The target was the bacterial ATP-dependent Clp protease adapter protein ClpS.

Target sequence: MFTVMMHNDDYTTMEFVVEALITVFHKSPTEANRIMLHIHFKGSGMCGIYPYEVAETKVSKVREMSRKEGFPLRCSLEHA

Starting minibinder sequence: GREAFYAAYEAVFRFLRRLDEELAEAGDAGEDSDDVSFAELFLWFMENGSEESREEAIRYFRRLMREEEERNQ

Modelled complex:
């Protein structure tokens, strides 16, 4: 199982982070806002824990969404 | 001025406390609150965050509060 981490930067909007957490990681709106705030102030936040192939797919989806909007949002995988 | 600024922070803090209660009531036993709550994050940014970072967060949550109020009318 792998933990997906999302990392703060100075360019990605709070709204975009929340949208990604809801649409890709299926968080409730309230939980997505908590994770977003954690990323914003603590530098990173946990998006979820998944089997490797699922985690990699979700990271790729966020990367594609970020590229389309021009945001430098980073996700990483850590062994859980 | 300054008094309006502090009032905005207090309003956001109360809203964030309510969001913590919503998460607790939702029963997310495996994922909820075992890390960092909204209230803890708010206190952390008041002590450690940059002025710009704080203002950005305050603007965001004030907008969210207004949107929720409109839905509940």
């Amino acid at each position: 199982m792998f933990t997906v981490m999302m990392h703060n930067d100075d360019y990605t909007t709070m709204e975009f982070v929340v949208e990604a957490l809801i649409t890709v990681f299926h968080k409730s709106p309230t939980e997505a806002n908590r994770i977003m705030l954690h990323i914003h102030f603590k530098g990173s936040g946990m998006c979820g824990i998944y089997p490797y192939e699922v985690a990699e797919t979700k990271v790729s989806k966020v990367r594609e969404m970020s590229r389309k909007e021009g945001f430098p949002l980073r996700c990483s995988l850590e062994h859980a | 001025g300054r008094e309006a600024f502090y009032a905005a922070y207090e309003a956001v803090f109360r809203f964030l406390r309510r969001l913590d209660e919503e998460l607790a009531e939702a029963g997310d036993a495996g994922e909820d609150s075992d890390d960092v709550s909204f209230a803890e994050l708010f206190l952390w940014f008041m002590e450690n965050g940059s002025e710009e970072s704080r203002e950005e967060a305050i603007r965001y949550f004030r907008r969210l509060m207004r949107e929720e109020e409109e839905r509940n009318q």

Every structure and binding outcome described here came from a prediction model, and none was measured.

The first mutant, Phe45Val, was predicted to destabilize the complex severely. Phe45, in the binder's second helix, had rested against the target's Phe41, and with valine the binder could not be placed reliably. Valine branches close to the backbone and may have fitted this helical site poorly. The starting design remained the running best.

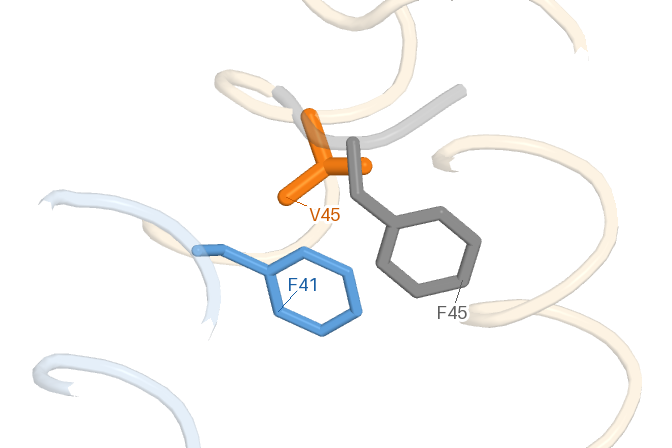
Phe45Val beside the target's Phe41, with the old side chain in gray, the new one in orange and the target in blue. In every panel, a dashed line is a polar contact in that particular model; the text goes by what most predictions agree on, which may be fewer bonds.

Ala29Val left the modelled interface essentially unchanged. Neither side chain at this binder loop position made lasting contact with ClpS, which probably explains the indifference. The swap was not kept.

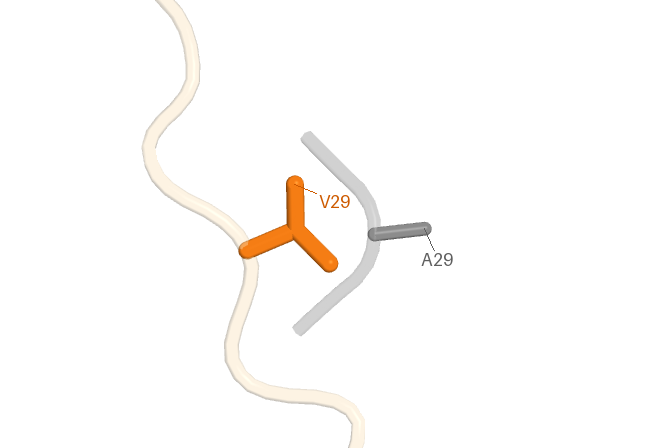
Ala29Val, with no target residue near enough to draw.

With Trp44Arg+Ala57Leu, the modelled interface deteriorated sharply, and no dependable binding arrangement emerged. Trp44 in the second helix had covered the target's Phe41 and Lys42, while Ala57 in the third helix met the same Phe41. Arginine may have been repelled by the lysine, or leucine may have crowded the ring.

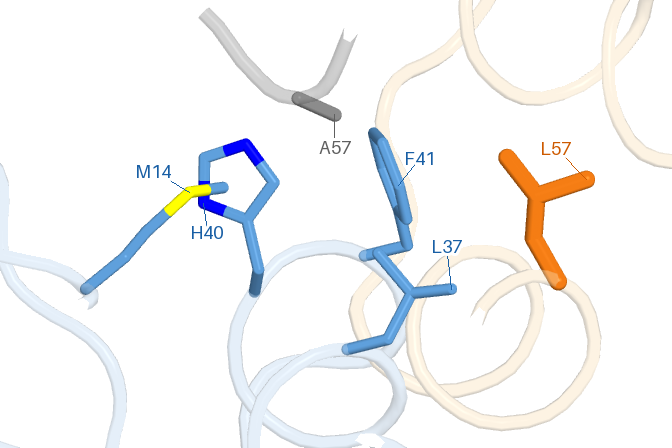
Ala57Leu laid onto the earlier pose, with the target's Met14, Leu37, His40 and Phe41.

Glu56Phe+Leu64Tyr was predicted to destabilize the complex greatly. Both positions lie in the third helix, where Glu56 had leaned on the target's Met14 and Leu64 had only grazed its Asn33. The binder's placement became uncertain, perhaps because one or both rings were too bulky.

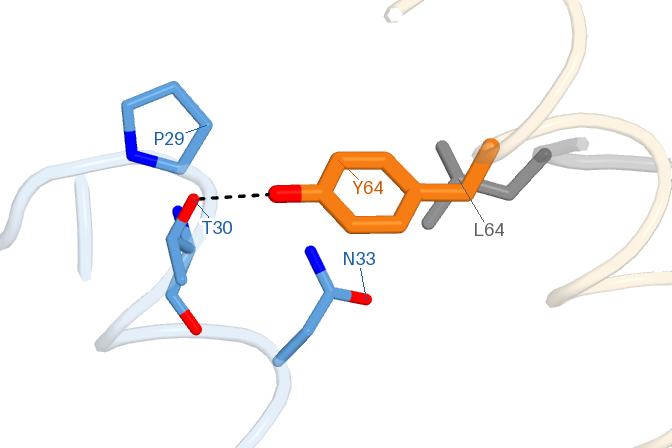
Leu64Tyr near the target's Pro29, Thr30 and Asn33.

Phe45Tyr made the modelled interface deteriorate, though less drastically than valine had. Tyrosine still lay against the target's Phe41, so the contacts did not explain the cost of the added hydroxyl.

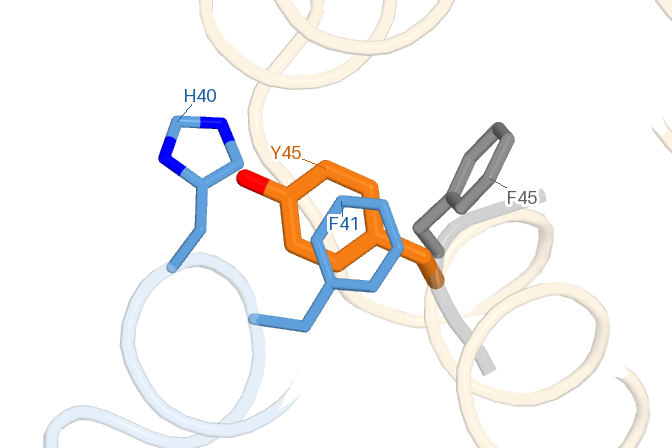
Phe45Tyr with the target's His40 and Phe41.

For Ser53His, the prediction was a much less stable complex. Ser53, in the third helix, had formed hydrogen bonds with the target's His40, including through the backbone. A histidine ring probably could not reproduce the close geometry of a small hydroxyl, and the mutant had no well-defined position on ClpS.

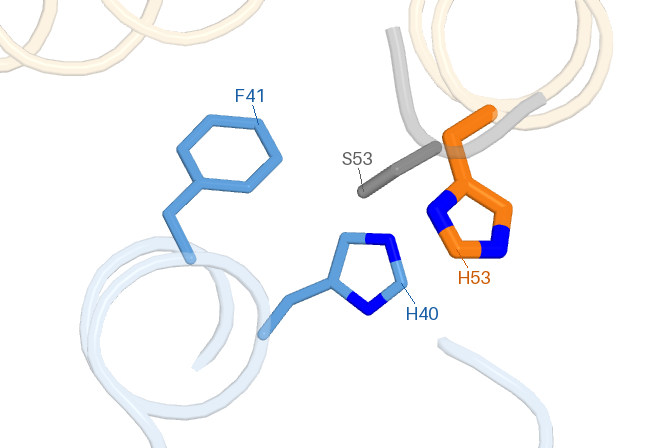
Ser53His next to the target's His40 and Phe41.

With Leu23Ala+Tyr60Asn, the modelled interface deteriorated badly. Leu23 in the first helix had touched the target's Thr30 and Glu31. Tyr60 in the third had spread across the target's Met14, Glu15, Asn33 and Met36, hydrogen bonding to Asn33 as well. Shrinking both presumably removed too much packing to hold the binder in place, though neither swap could be blamed alone.

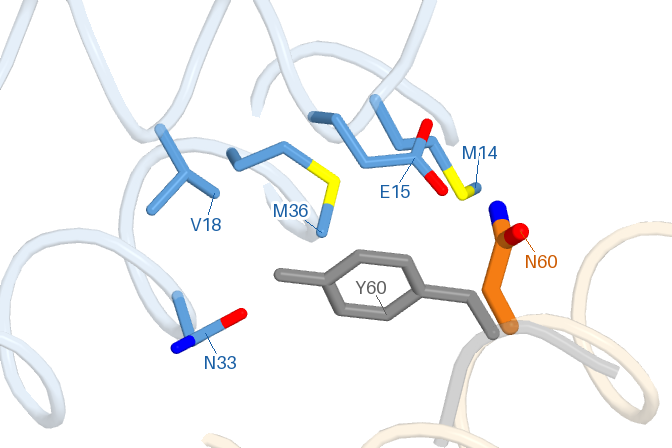
Tyr60Asn overlaid on the earlier pose, among the target's Met14, Glu15, Val18, Asn33 and Met36.

Phe45Val+Glu56Tyr was predicted to be strongly destabilizing. The original residues had met the target's Phe41 and Met14 respectively, and the mutant gave no trustworthy complex. Since Phe45Val had been very damaging alone, this said little about tyrosine at position 56.

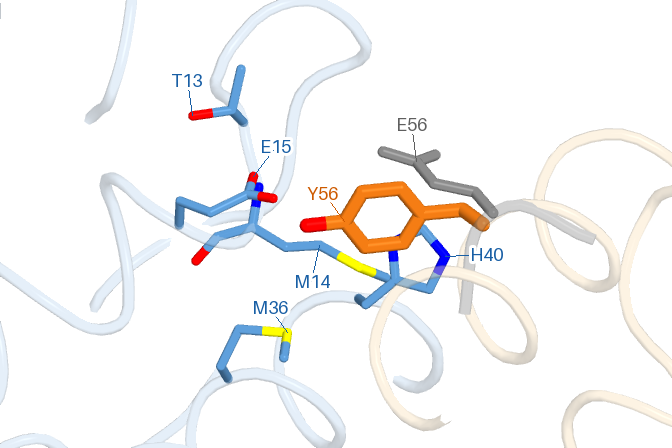
Glu56Tyr laid onto the earlier pose, near the target's Met14, Glu15 and His40.

Arg63Lys+Leu64His brought a steep deterioration in the modelled interface, leaving the binder's position unresolved. Arg63 in the third helix had formed a salt bridge with the target's Glu15. Lysine keeps the charge but has less reach and fewer ways to hydrogen bond, which may have mattered, as may the histidine introduced near the target's Asn33.

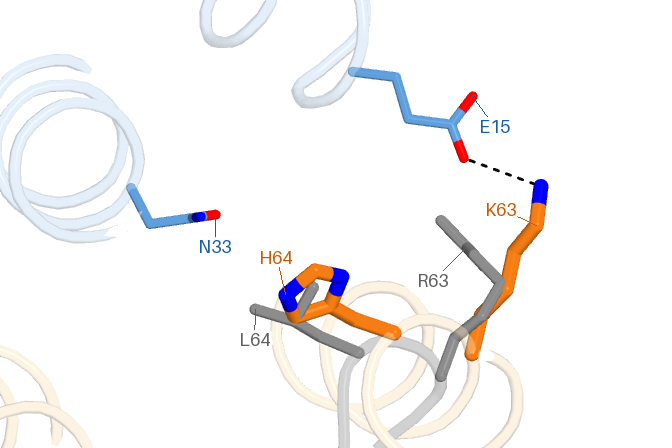
Arg63Lys+Leu64His with the target's Glu15 and Asn33.

On its own, Leu23Val was predicted to destabilize the complex heavily. Leucine had reached the target's Thr30 and Glu31, whereas the valine mutant found no convincing fit. Both side chains are hydrophobic, so length and shape seemed to count here.

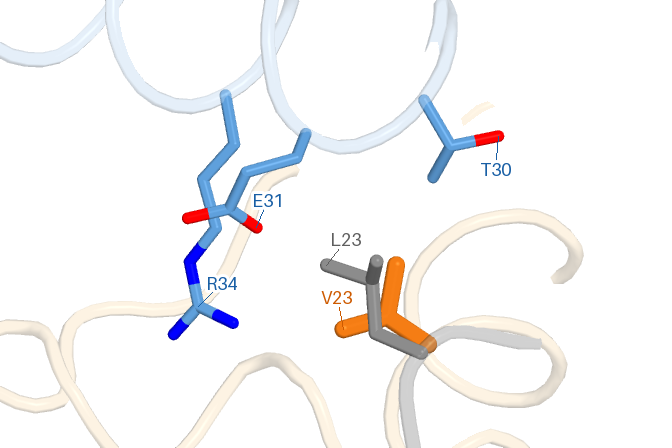
Leu23Val beside the target's Thr30, Glu31 and Arg34.

Next came Phe38Ile+Ala57Leu, for which the predicted complex was far less stable and its geometry uncertain. Phe38 in the second helix had lain across the target's Thr30, Asn33, Arg34 and Leu37, a broad patch that isoleucine may have been unable to cover. Ala57Leu, facing the target's Phe41, had now appeared in two badly affected mutants, but always with another swap, so its share remained unclear.

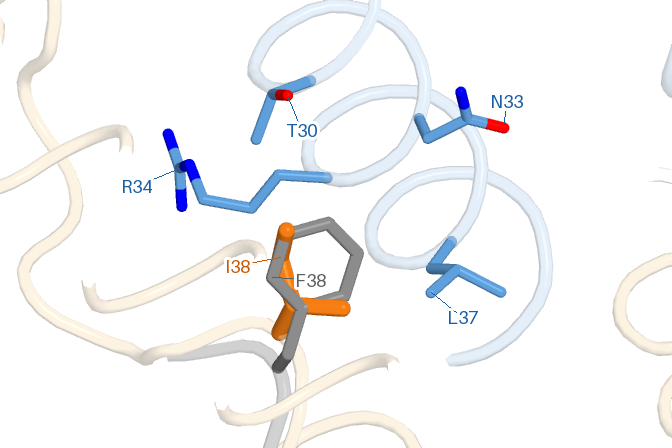
Phe38Ile among the target's Thr30, Asn33, Arg34 and Leu37.

Under Leu19Thr+Glu31Gln, the modelled interface deteriorated greatly, and the binder no longer settled in a clear position. Leu19 in the first helix had packed against the target's Thr30, while the binder's own Glu31 sat in a loop without a steady partner. Losing the leucine was the likelier cause, but the swaps were not separated.

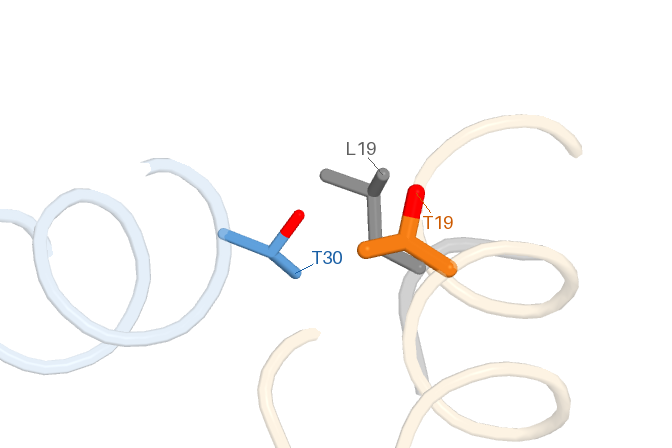
Leu19Thr superimposed on the earlier pose, with the target's Thr30.

Glu31Ser+Glu56Arg was predicted to stabilize the complex, and it became the running best. Binder position 31 still made no lasting contact, while position 56 shifted from the target's Met14 to its His40. Arginine can lie against a histidine ring, and a positive charge might suit the nearby Asp9 and Asp10 of ClpS, although no salt bridge appeared there. Either swap could have contributed, and both were carried forward.

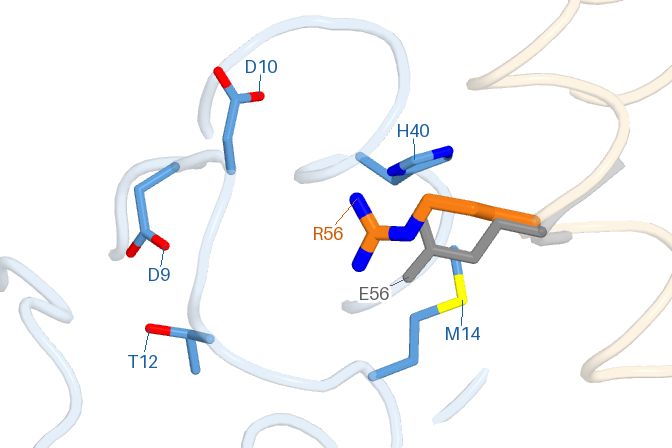
Glu56Arg with the target's Asp9, Asp10, Thr12, Met14 and His40.

On this new background, Glu22Ala+Tyr60Ala caused the modelled interface to deteriorate severely. Glu22 in the first helix had hydrogen bonded to the target's Thr30, and Tyr60 had supplied broad packing and its bond to the target's Asn33. Alanine can replace neither role, which may be why no clear binding mode survived.

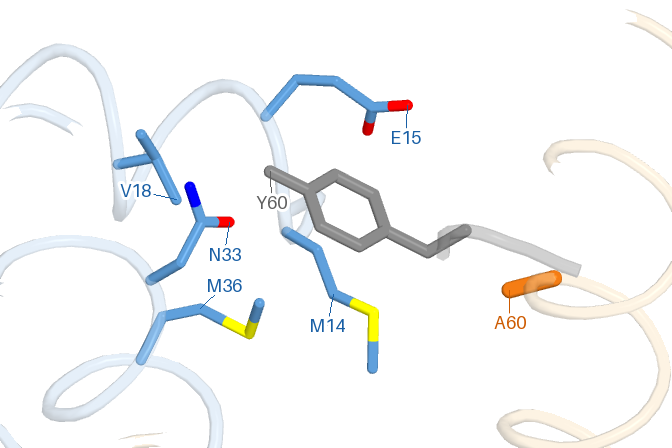
Tyr60Ala laid onto the earlier pose, among the target's Met14, Glu15, Val18, Asn33 and Met36.

With Phe45Ser, the modelled interface improved greatly. Serine still touched the target's Phe41, as phenylalanine had, but its neighbours in the second helix gained contacts. The binder's Leu41 now reached that same ring, and the binder's Phe42 met both Leu37 and Phe41 of the target. A small, unbranched side chain may have given these hydrophobic residues room to close in, which the aromatic rings and valine had not allowed. The swap joined Glu31Ser+Glu56Arg in the running best.

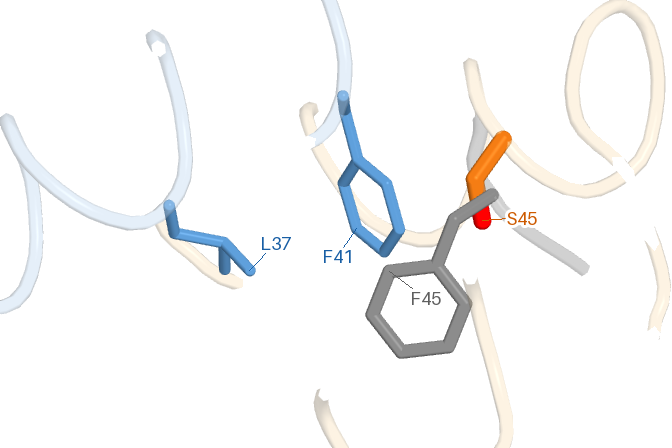
Phe45Ser with the target's Leu37 and Phe41.

Ser45Val was predicted to destabilize the complex sharply. Valine kept the contact with the target's Phe41, but the new packing by the binder's Leu41 and Phe42 disappeared. This supported the idea that leaving space for the neighbours mattered more at position 45 than being hydrophobic.

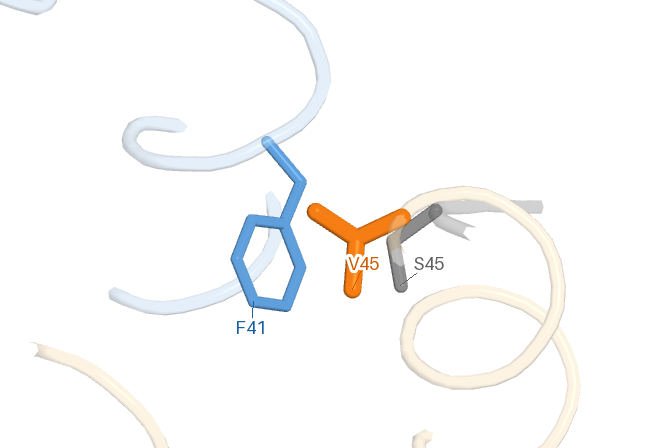
Ser45Val beside the target's Phe41.

Ser45Val+Asn48Gln also made the modelled interface deteriorate by a wide margin. The binder's Leu41 and Phe42 lost the same contacts, and position 48, further along the second helix, had no lasting partner with either amide. The binder's Arg56 gained a hydrogen bond to the backbone of the target's Thr12, and its Arg63 added packing against the target's Glu15, but these evidently did not compensate. Given its effect alone, valine probably accounted for the loss.

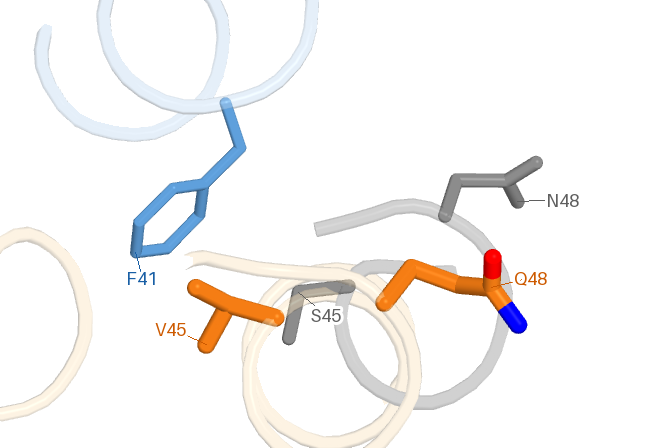
Ser45Val+Asn48Gln with the target's Phe41.

For Ser37Trp, the predicted destabilization was severe. Ser37, in the loop leading into the second helix, had only brushed the target's Arg34, yet with tryptophan the binder had no reliable placement. A light contact need not mean spare room, and the large ring may have collided with the target's helix or distorted the loop.

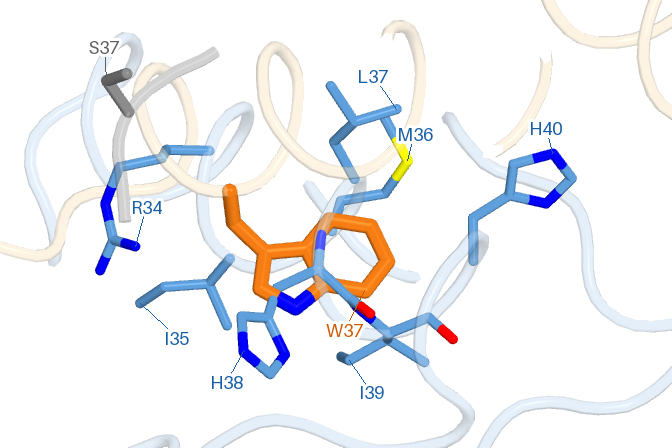
Ser37Trp overlaid on the earlier pose, along the target's residues from Arg34 to His40.

Asp28Glu+Asp32Gln made no appreciable difference to the modelled interface. Binder loop position 28 had no steady contact before or after. The binder's Asp32 had skimmed the target's Glu31, Arg34 and Met46, and glutamine skimmed only Met46. Such faint contacts probably contributed little, and the running best stayed as it was.

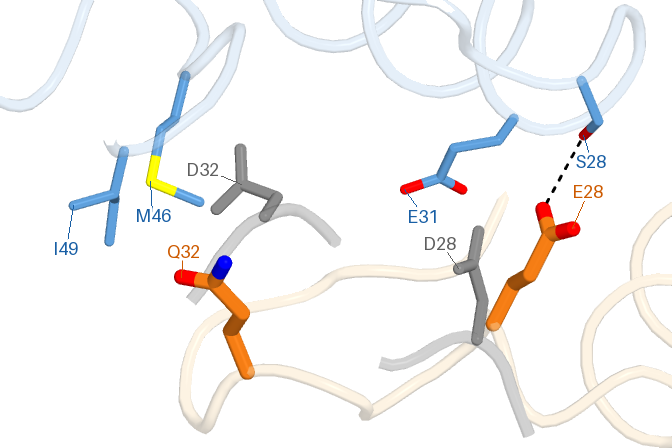
Asp28Glu+Asp32Gln, with the old binder laid onto the new pose, near the target's Ser28, Glu31, Met46 and Ile49.

The best design overall carried Glu31Ser+Phe45Ser+Glu56Arg. Its interface was modelled with confidence, and it was predicted to form a far more stable complex than the starting design.

Final minibinder sequence: GREAFYAAYEAVFRFLRRLDEELAEAGDAGSDSDDVSFAELFLWSMENGSEESRERAIRYFRRLMREEEERNQ

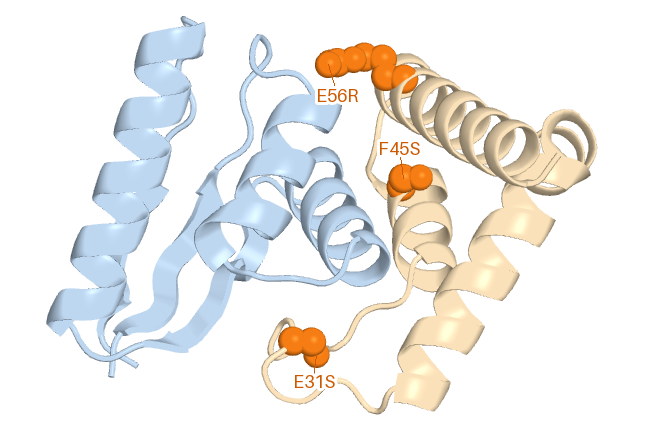
The whole final complex, with ClpS in pale blue, the binder in pale orange and the side chains of Glu31Ser+Phe45Ser+Glu56Arg as orange spheres.

The predictions favor a binder that packs closely around the target's Leu37 and Phe41. In the final design, the binder's Phe38, Leu41, Phe42, Trp44, Ala57 and Phe61 supplied that hydrophobic surface. Position 45 did best with a small serine, apparently because it let its neighbours reach the target, while valine there was consistently costly and tyrosine fared worse than phenylalanine.

Around this patch, the predictions favor a small hydrogen-bonding serine at binder position 53 for the target's His40, and a full-length leucine at position 23 for the target's Thr30 and Glu31. They also support the binder's Leu19 and Glu22 against the target's Thr30, arginine at 56 beside the target's His40, a tyrosine ring at 60 spanning the target's Met14, Asn33 and Met36, and arginine at 63 paired with the target's Glu15. These latter preferences, like those for aromatic rings at binder positions 38 and 44 and alanine at 57, came from paired swaps and are less certain.

The swaps to avoid, by these predictions, are those that trim the large contacting side chains, put valine at binder positions 23 or 45, or force a ring into the place of the binder's Ser37 or Ser53. Binder loop positions 28, 29 and 32 tolerated the modest changes tried, but offered no gain.